# Antibody substitutions against an ArsR family regulator

The target is an ArsR family transcriptional regulator from Roseospira: MIDAKDAKEVAAQEQRLLILRALMDTPAREMNDGMARTALDFRGHRLGIDRVRILLSWLRDARCVEIEDLGQYWVARLTPLGAEVVRAQTVLPGVAHPQDVR

The starting antibody Fv, numbered sequentially along each chain, is: VH: QVQLKESGPGLVAPSQSLSITCTVSGFSLTSQAVHWVRQPPGKGLEWLGMMTTIDIPFYNSALKSRLSISKDNSKSQVFLKMNSLQTDDTAMYYCASETPKIPGVLTYWGQGTSVTVSS VL: DIVMTQSPSSLAMSVGQKVTMNCKSSQSLYSSSNKRNYLAWYQQKPGQSPKLLIYFASKRASGVPDRFIGSGSGTDFTLTISSVEAEDLADYFCQQSYKVQSTFGGGTKVEIK

The two are predicted to dock like this:
Amino acid sequence: MIDAKDAKEVAAQEQRLLILRALMDTPAREMNDGMARTALDFRGHRLGIDRVRILLSWLRDARCVEIEDLGQYWVARLTPLGAEVVRAQTVLPGVAHPQDVR
Amino acid sequence: QVQLKESGPGLVAPSQSLSITCTVSGFSLTSQAVHWVRQPPGKGLEWLGMMTTIDIPFYNSALKSRLSISKDNSKSQVFLKMNSLQTDDTAMYYCASETPKIPGVLTYWGQGTSVTVSS
Amino acid sequence: DIVMTQSPSSLAMSVGQKVTMNCKSSQSLYSSSNKRNYLAWYQQKPGQSPKLLIYFASKRASGVPDRFIGSGSGTDFTLTISSVEAEDLADYFCQQSYKVQSTFGGGTKVEIK
Repeated sequence: MIDAKDAKEVAAQEQRLLILRALMDTPAREMNDGMARTALDFRGHRLGIDRVRILLSWLRDARCVEIEDLGQYWVARLTPLGAEVVRAQTVLPGVAHPQDVR
Repeated sequence: QVQLKESGPGLVAPSQSLSITCTVSGFSLTSQAVHWVRQPPGKGLEWLGMMTTIDIPFYNSALKSRLSISKDNSKSQVFLKMNSLQTDDTAMYYCASETPKIPGVLTYWGQGTSVTVSS
Repeated sequence: DIVMTQSPSSLAMSVGQKVTMNCKSSQSLYSSSNKRNYLAWYQQKPGQSPKLLIYFASKRASGVPDRFIGSGSGTDFTLTISSVEAEDLADYFCQQSYKVQSTFGGGTKVEIK
């Protein structure tokens, strides 16, 4: 049985991976926070922008993205490590394994 | 004012473990990552690993089996542990921090602590 | 692992001369998404810790004199001291931070004759 705190962390780890996948699917390996929110919505994760920015900040601190703060919008850009995580070339604690998420 | 200071044992016998403490001031370990770098006498710099702001360490792949990096945010301390020391682990050991705007770049350095591995 | 190769290993110059040293990486350090080269240069004077000089290949760190000029992109980078001073006696190291596992070049020793 998973308690509510563990379920939230499992969901956050999936959401972090889904953001990285969405970045990997863009030609420039970048997206704004609104686009990241939309990508999560398509996968059944309906989050407010503040929650999306928490996920993006975590990914930046883990070295998977860089963030440019433009005031009204954030732009996230994939790093080499972020790409390795999506490709399952590196396992990163806090991000769901790509084989475990469709 | 950002400062980092390493504290280590000085002399270590072969096959034993090394423990070094990096004490930081002027920033929080939750806002800036800290790296470990060593320099054998008369030689170049070798990156050992780092500790992120979110408690995820990264290691030099060649040394990973012997390295452990941890931290205590409340004490402003980062710890390096290296096992199974040999004489070629003799070096000056540095900790260094990056700033958030320039990730991976070692903006502030400690003075270093000398470690000699000798019987 | 990204291998960083520096040349020359040492050089000696008179005050006022131009110093040029090179750093080559085994793979590109340029990120098209972030529009940056992840290459830094450090100065290490005798008996001292390294000091950051240049980041992102060409940007001077705070307090670094204008005579220190970083250039290059991709795999080939250059540090130039336009008019060397006696205080520039040091070892100089390049560093890639393209990957989290950082690597340094072997260094260039600059002596003042």

All structures and binding effects here are model predictions, not experimental findings.

## The light-chain loops

Light N34 rests against target E66 and R77, and light V100 against target R63 and L81. What do N to H at position 34 and V to Y at position 100 do to binding?

Predicted binding becomes much weaker, so the starting design remains the parent. Light H34 keeps both neighbours, but Y100 retains only target L81. The tyrosine may be too bulky, though either substitution could be responsible.

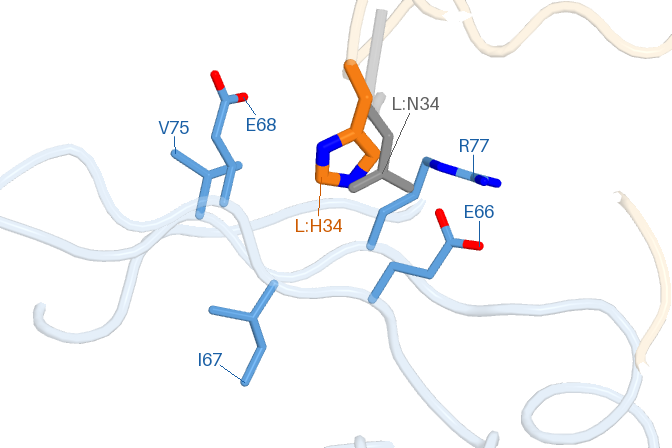
Light N34H near target E66 and R77, with the old binder laid onto the new pose; the old side chain is gray, the new one orange and target residues blue. Here and below, any dashes link polar atoms that lie close in one sampled model; some don't hold up in repeat predictions, and the text doesn't count them.

Light Y38 hydrogen-bonds to target E66, while light K99 grazes target E84. Would you keep a variant with Y to F at position 38 and K to P at position 99?

Drop it; predicted binding suffers badly. Light F38, lacking the hydroxyl, only brushes target E66, and P99 settles against target L81. The missing hydrogen bond or proline's constraint on the backbone could explain the loss.

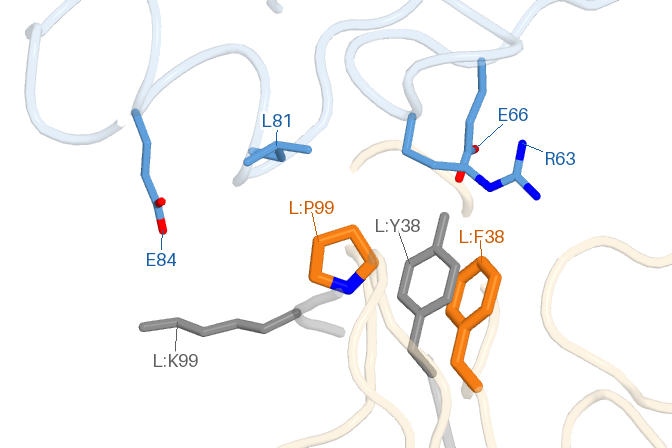
Light Y38F and K99P with target R63, E66, L81 and E84.

## Target R63 and R77

Heavy A33 just reaches target R63, and heavy G104 has no steady partner. Do A to D at position 33 and G to Q at position 104 hurt or help?

They help predicted binding, and this variant becomes the parent. Heavy D33 forms a salt bridge with target R63, heavy M50 now lies against that arginine, and Q104 skims target R63 and E66. The charge pairing is a plausible cause, although it is not tested alone.

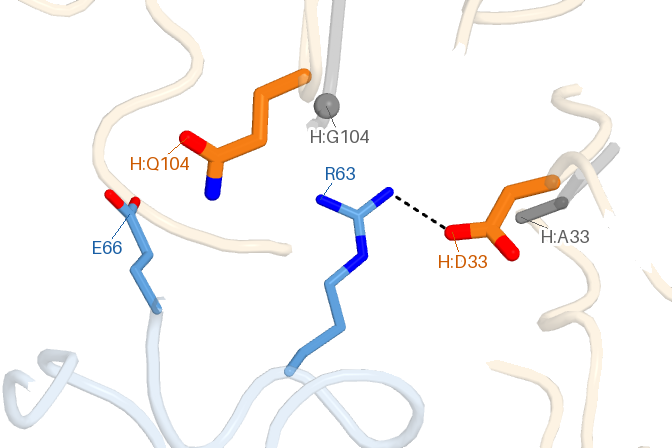
Heavy A33D and G104Q with target R63 and E66.

Heavy T53 grazes target D61, and light S33 meets target R77 through a backbone hydrogen bond. With T to V at heavy position 53 and S to D at light position 33, is binding weaker or stronger?

Much weaker, the prediction says. Heavy V53 presses against target D61, and light D33 trades target R77 for R29 without making a salt bridge. Heavy I56 also loses target L92, and light N34 its packing with target E66. The new contacts apparently cannot replace the old.

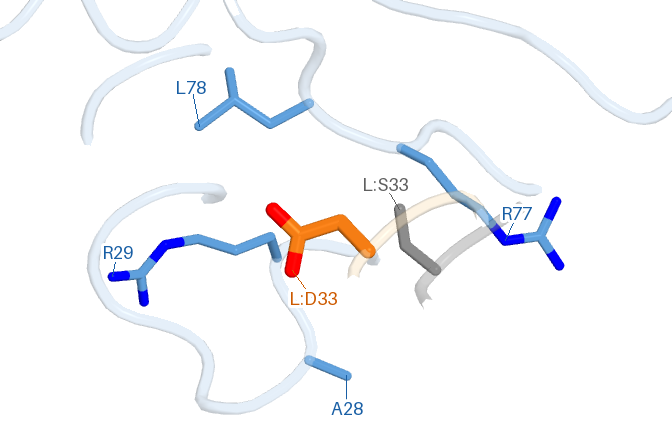
Light S33D with target A28, R29, R77 and L78.

## CDR-H2 and its partners

Heavy T52 lightly touches target D61, and light Y38 hydrogen-bonds to target E66. Would T to R at heavy position 52 and Y to H at light position 38 loosen the grip?

Yes, the predicted grip loosens greatly. The modelled placement is too uncertain to read contacts from. The long arginine might crowd the interface, or histidine might fall short of the tyrosine's reach.

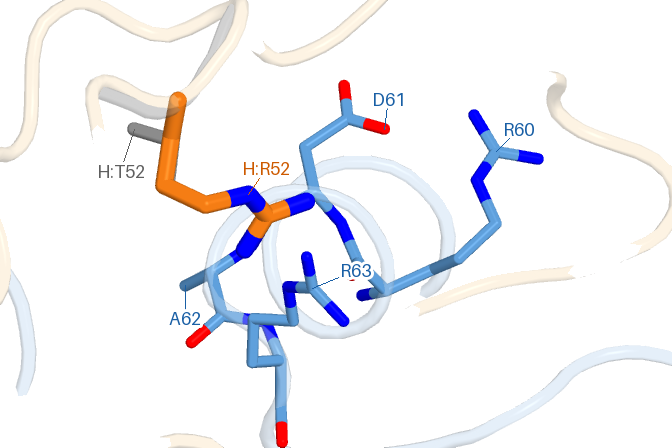
Heavy T52R near target D61 and R63, with the variant laid onto the earlier design's pose.

Heavy I56 lies against target W58 and L92, near heavy T52 and its faint contact with target D61. Where does a variant with T to A at position 52 and I to L at position 56 stand?

Far behind the parent in predicted binding. Heavy A52 still grazes target D61, but L56 leaves target W58 for L92 and P93. Light S33 exchanges target R77 for a hydrogen bond to L78, which light N34 also bonds, and light K99 pairs with target E84. Despite those gains, isoleucine's shape or threonine's hydroxyl may be missed.

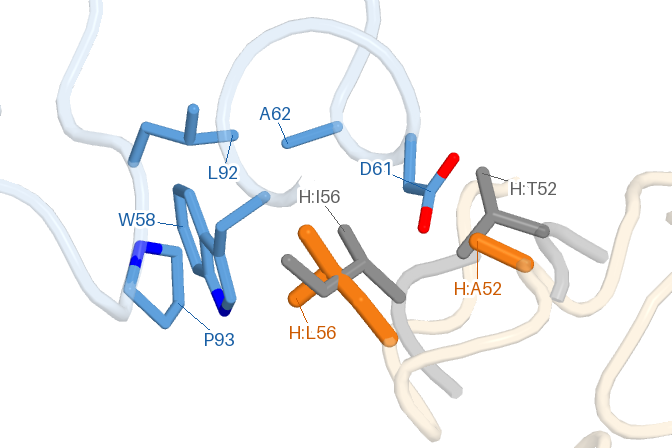
Heavy I56L and T52A with target W58, D61, L92 and P93.

Heavy F58 covers target L81 and L92, and heavy E98 forms a salt bridge with target R63. What follows from F to L at position 58 and E to I at position 98?

Predicted binding becomes far weaker. Heavy L58 scarcely reaches the two leucines, I98 has no steady contact, and heavy M50 and I56 lose target R63 and L92, respectively. A new hydrogen bond from heavy Q104 to target E66 seems poor compensation for losing both nonpolar coverage and a charge pair.

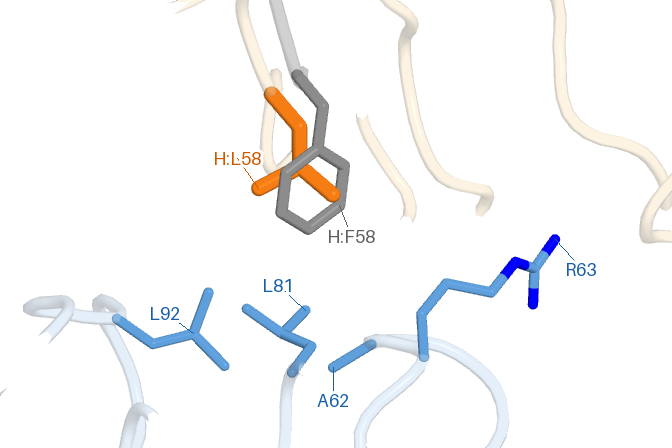
Heavy F58L with target R63, L81 and L92.

## CDR-H3 and CDR-L1

Heavy P103 has no steady target contact, while light N34 hydrogen-bonds to target E66 and rests against R77. Would you keep P to R at heavy position 103 with N to L at light position 34?

Keep them; predicted binding improves, making this the parent. Light L34 spans target E66, R77 and T79, probably because leucine suits their carbon-rich portions. Light S33 shifts from target R77 to R29 and the L78 backbone, and light V100 loses target R63. Heavy R103 sits near the like charge of target R63, so its contacts do not explain the gain.

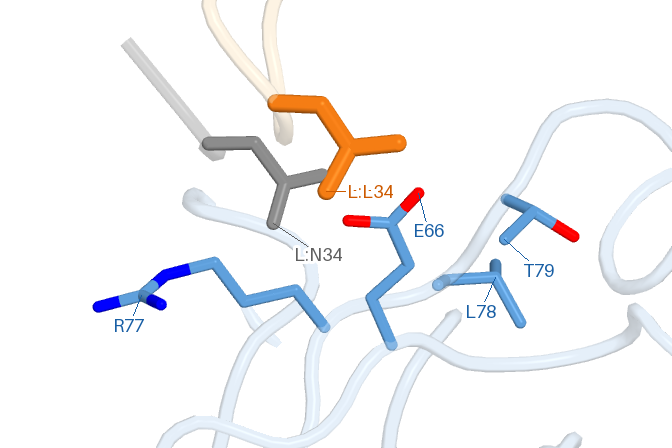
Light N34L with target E66, R77, L78 and T79.

## Heavy position 54 and target W58

Heavy I54 nestles against target W58, D61 and A62, and heavy E98 pairs with target R63. Do I to G at position 54 and E to D at position 98 hurt or help?

Neither; predicted binding is about the same, and the parent stays. Heavy D98 loses the salt bridge, and heavy M50 and I56 lose some packing. However, heavy G54, T52 and T53 all hydrogen-bond to target D61, and T53 to target R63 too. Removing the side chain may let the loop approach closely enough to offset the losses.

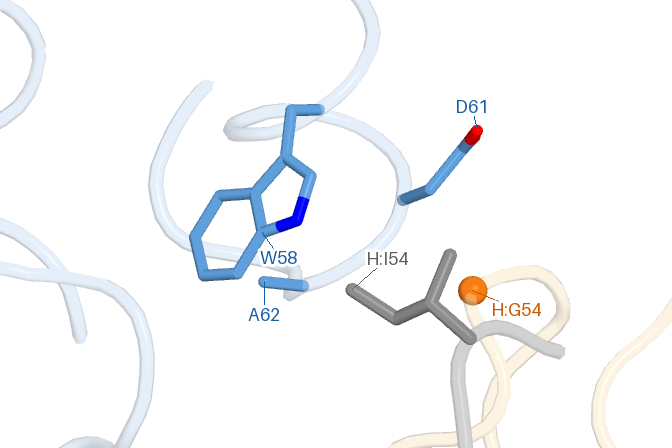
Heavy I54G with target W58, D61 and A62.

Heavy I54 and I56 share target W58, with I56 also reaching target L92 and P93. Would I to Y at position 54 and I to P at position 56 bind weaker or stronger?

Far weaker, by prediction. No reliable arrangement of the complex emerges. A large ring and a backbone-constraining proline may distort this loop, but that is conjecture.

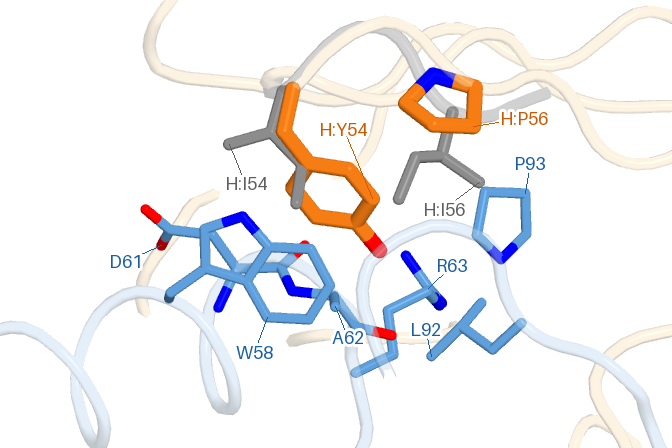
Heavy I54Y and I56P near target W58, D61 and L92, with the variant laid onto the earlier design's pose.

Heavy I54 contacts target W58, D61 and A62, and light L34 contacts target E66, R77 and T79. Would I to L at heavy position 54 and L to V at light position 34 cost any grip?

No, the predicted grip stays about the same, and the parent is retained. Heavy L54 keeps every partner. Light V34 loses target R77, while light S31 picks up target P80. Both positions seem to tolerate a similar aliphatic side chain.

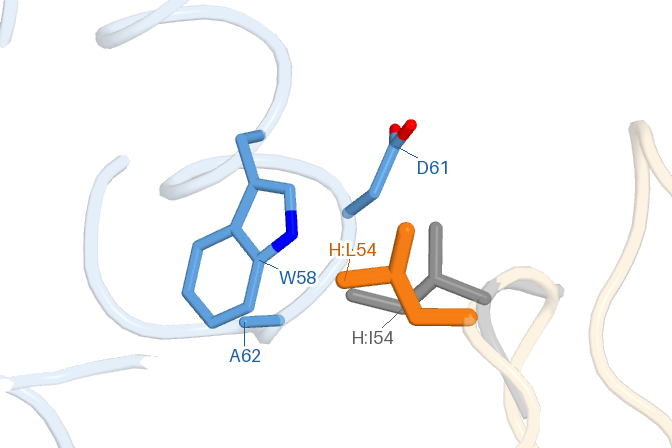
Heavy I54L with target W58, D61 and A62.

## Heavy position 103 and target R63

Heavy D33 forms a salt bridge with target R63, and heavy R103 lies close to the same arginine. Where do D to E at position 33 and R to K at position 103 leave the variant?

Roughly level in predicted binding, so the parent stands. Heavy E33 keeps the bridge, K103 brushes target R63 and E66, and heavy T52 gains contact with target R63. Preserving both charges may be why little changes.

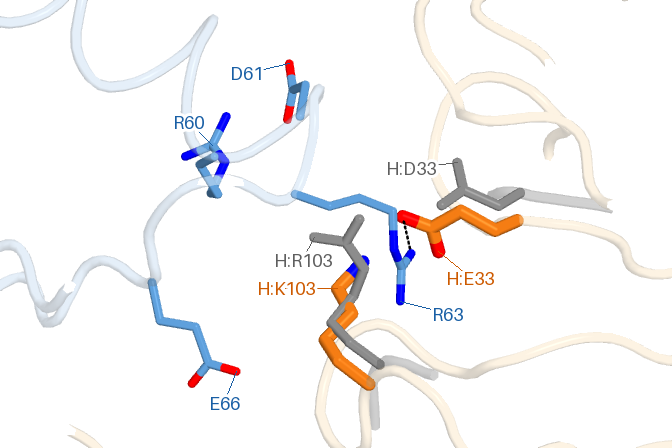
Heavy R103K and D33E with target R63 and E66.

In this parent, light Y38 rests on target P80, and heavy R103 neighbours target R63. What consequence do R to N at heavy position 103 and Y to I at light position 38 have?

Predicted binding weakens sharply. Heavy N103 only grazes target E66, and light I38 has no steady partner. Light S33 returns to target R77, light K35 approaches that like charge, and heavy I56 loses target L92, though light V100 regains target R63. Losing the tyrosine may unsettle the fit, but position 103 could also contribute.

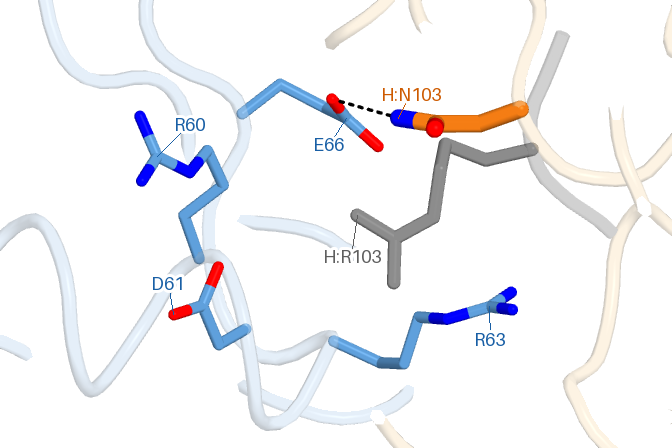
Heavy R103N with target D61, R63 and E66.

Target R63 pairs with heavy E98 and lies near heavy R103. Would you keep E to D at position 98 with R to T at position 103?

Drop them; predicted binding suffers. Heavy D98 keeps the bridge this time and T103 lies against target R63, although heavy M50 loses that contact. Since D98 also appeared in a level variant, suspicion leans toward T103. Removing an apparent repulsion does not guarantee a gain.

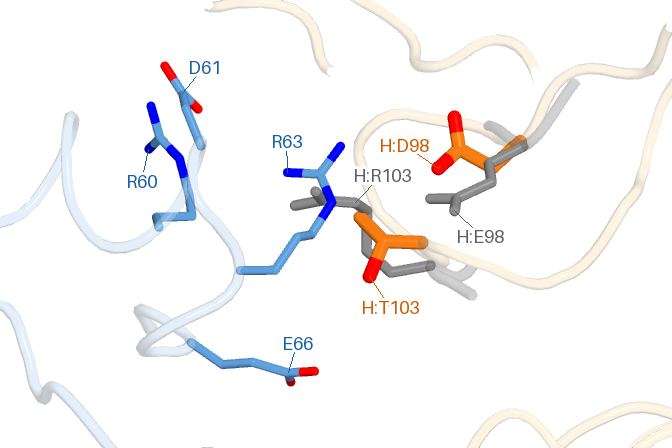
Heavy R103T and E98D with target R63 and E66.

Heavy F58 lies across target L81 and L92, with heavy R103 beside target R63. Do F to R at position 58 and R to W at position 103 hurt or help?

They hurt predicted binding severely. Heavy R58 abandons the leucines for a hydrogen bond to target T90. Heavy W103 leans on target R63, which heavy M50 loses. A charged side chain probably suits the leucine patch poorly, though the tryptophan may share the blame.

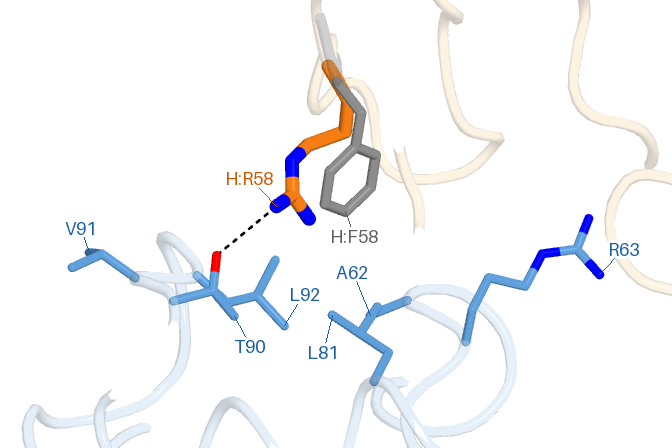
Heavy F58R with target L81, T90 and L92.

## The light chain around target P80

Light L34 touches target E66, R77 and T79, and light Y98 touches target P80. Would L to D at position 34 and Y to R at position 98 bind weaker or stronger?

Much weaker, according to the prediction. Light D34 makes no steady contact, and heavy R103 leaves the vicinity of target R63. Light R98 forms a salt bridge with target E66, but light R36 loses its own. The variant seems to sacrifice packing merely to swap one bridge for another.

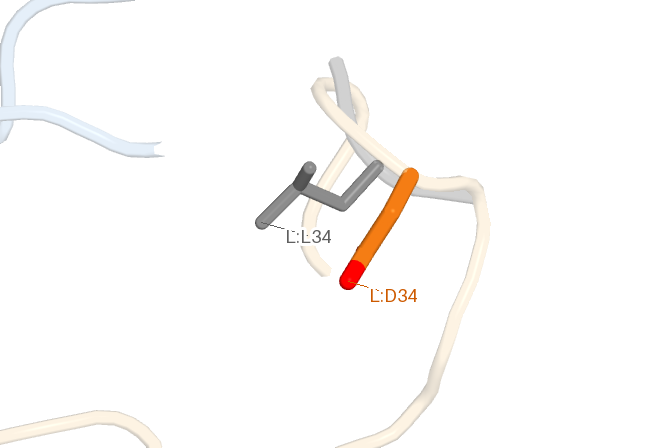
Light L34D, with the old binder laid onto the new pose and no target residue close enough to draw.

Light S31 has no steady partner, and light V100 sits against target L81. Would S to D at position 31 and V to T at position 100 loosen the grip?

No, the predicted grip tightens, and this variant becomes the parent. Light D31 rests against target P80, T100 only skims target L81, and heavy T52 gains target R63. The added packing may help, but these contacts do not clearly explain the improvement.

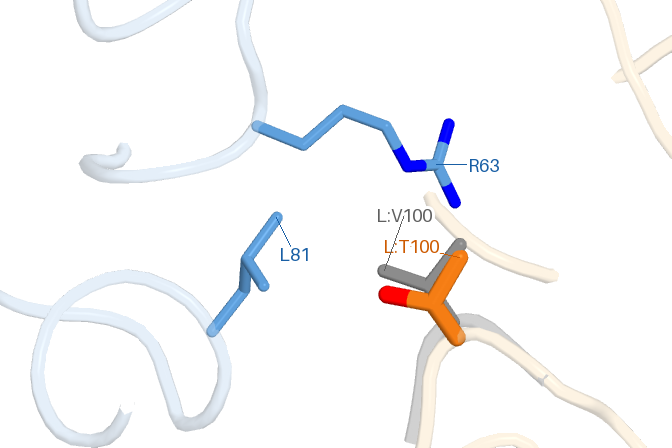
Light V100T with target R63 and L81.

Light Y38 and Y98 both lie against target P80. Where does a variant with Y to V at position 38 and Y to M at position 98 stand?

Far behind the parent in predicted binding. Light V38 loses steady contact, M98 hardly reaches target P80, and light L34 loses target R77. Aromatic faces often fit well against proline, and these replacements probably cannot supply that surface.

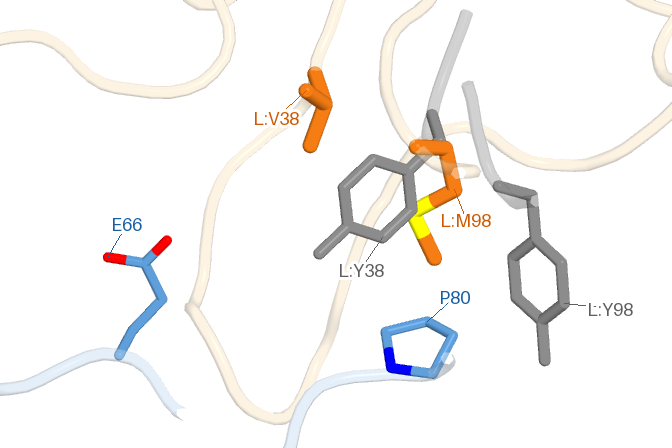
Light Y98M and Y38V with target E66 and P80.

## The whole interface

The best design carries heavy A33D, P103R and G104Q with light S31D, N34L and V100T. It is predicted to bind far better than the start, with a confidently modelled interface: VH: QVQLKESGPGLVAPSQSLSITCTVSGFSLTSQDVHWVRQPPGKGLEWLGMMTTIDIPFYNSALKSRLSISKDNSKSQVFLKMNSLQTDDTAMYYCASETPKIRQVLTYWGQGTSVTVSS VL: DIVMTQSPSSLAMSVGQKVTMNCKSSQSLYDSSLKRNYLAWYQQKPGQSPKLLIYFASKRASGVPDRFIGSGSGTDFTLTISSVEAEDLADYFCQQSYKTQSTFGGGTKVEIK

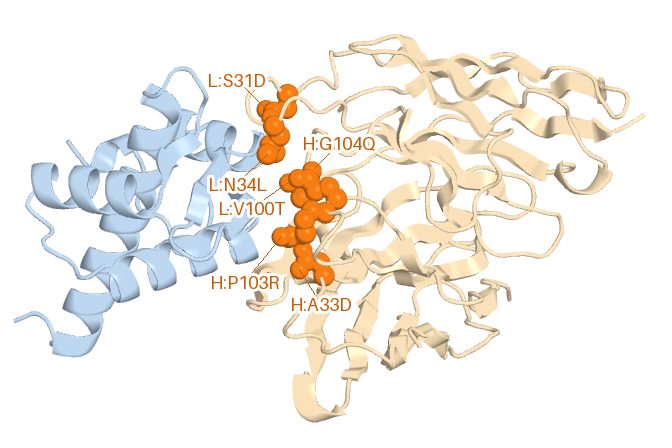
The final complex, with the target pale blue, the binder pale orange and side chains that differ from the start as orange spheres.

Around target R63, the predictions favor acidic partners at heavy positions 33 and 98, with heavy M50 and T52 alongside. Either D or E serves at 33. Heavy position 103 fares best with R or K, despite the nearby like charge.

On the nonpolar surface of target W58, L81 and L92, they favor heavy I56 and F58. Heavy position 54 accepts I or L, and even G when hydrogen bonds replace its packing.

In the light chain, they favor L or V at position 34 against target E66 and T79, and Y38 and Y98 against target P80. Light D31 and T100 help as a pair, while light R36 and K99 form salt bridges with target E66 and E84.

Because substitutions come in pairs, individual blame stays uncertain. Still, the predictions argue against replacing either of those tyrosines, changing heavy T52, I56 or F58, or putting D at light position 33 or 34. They give little support to trading established packing for a single new polar contact.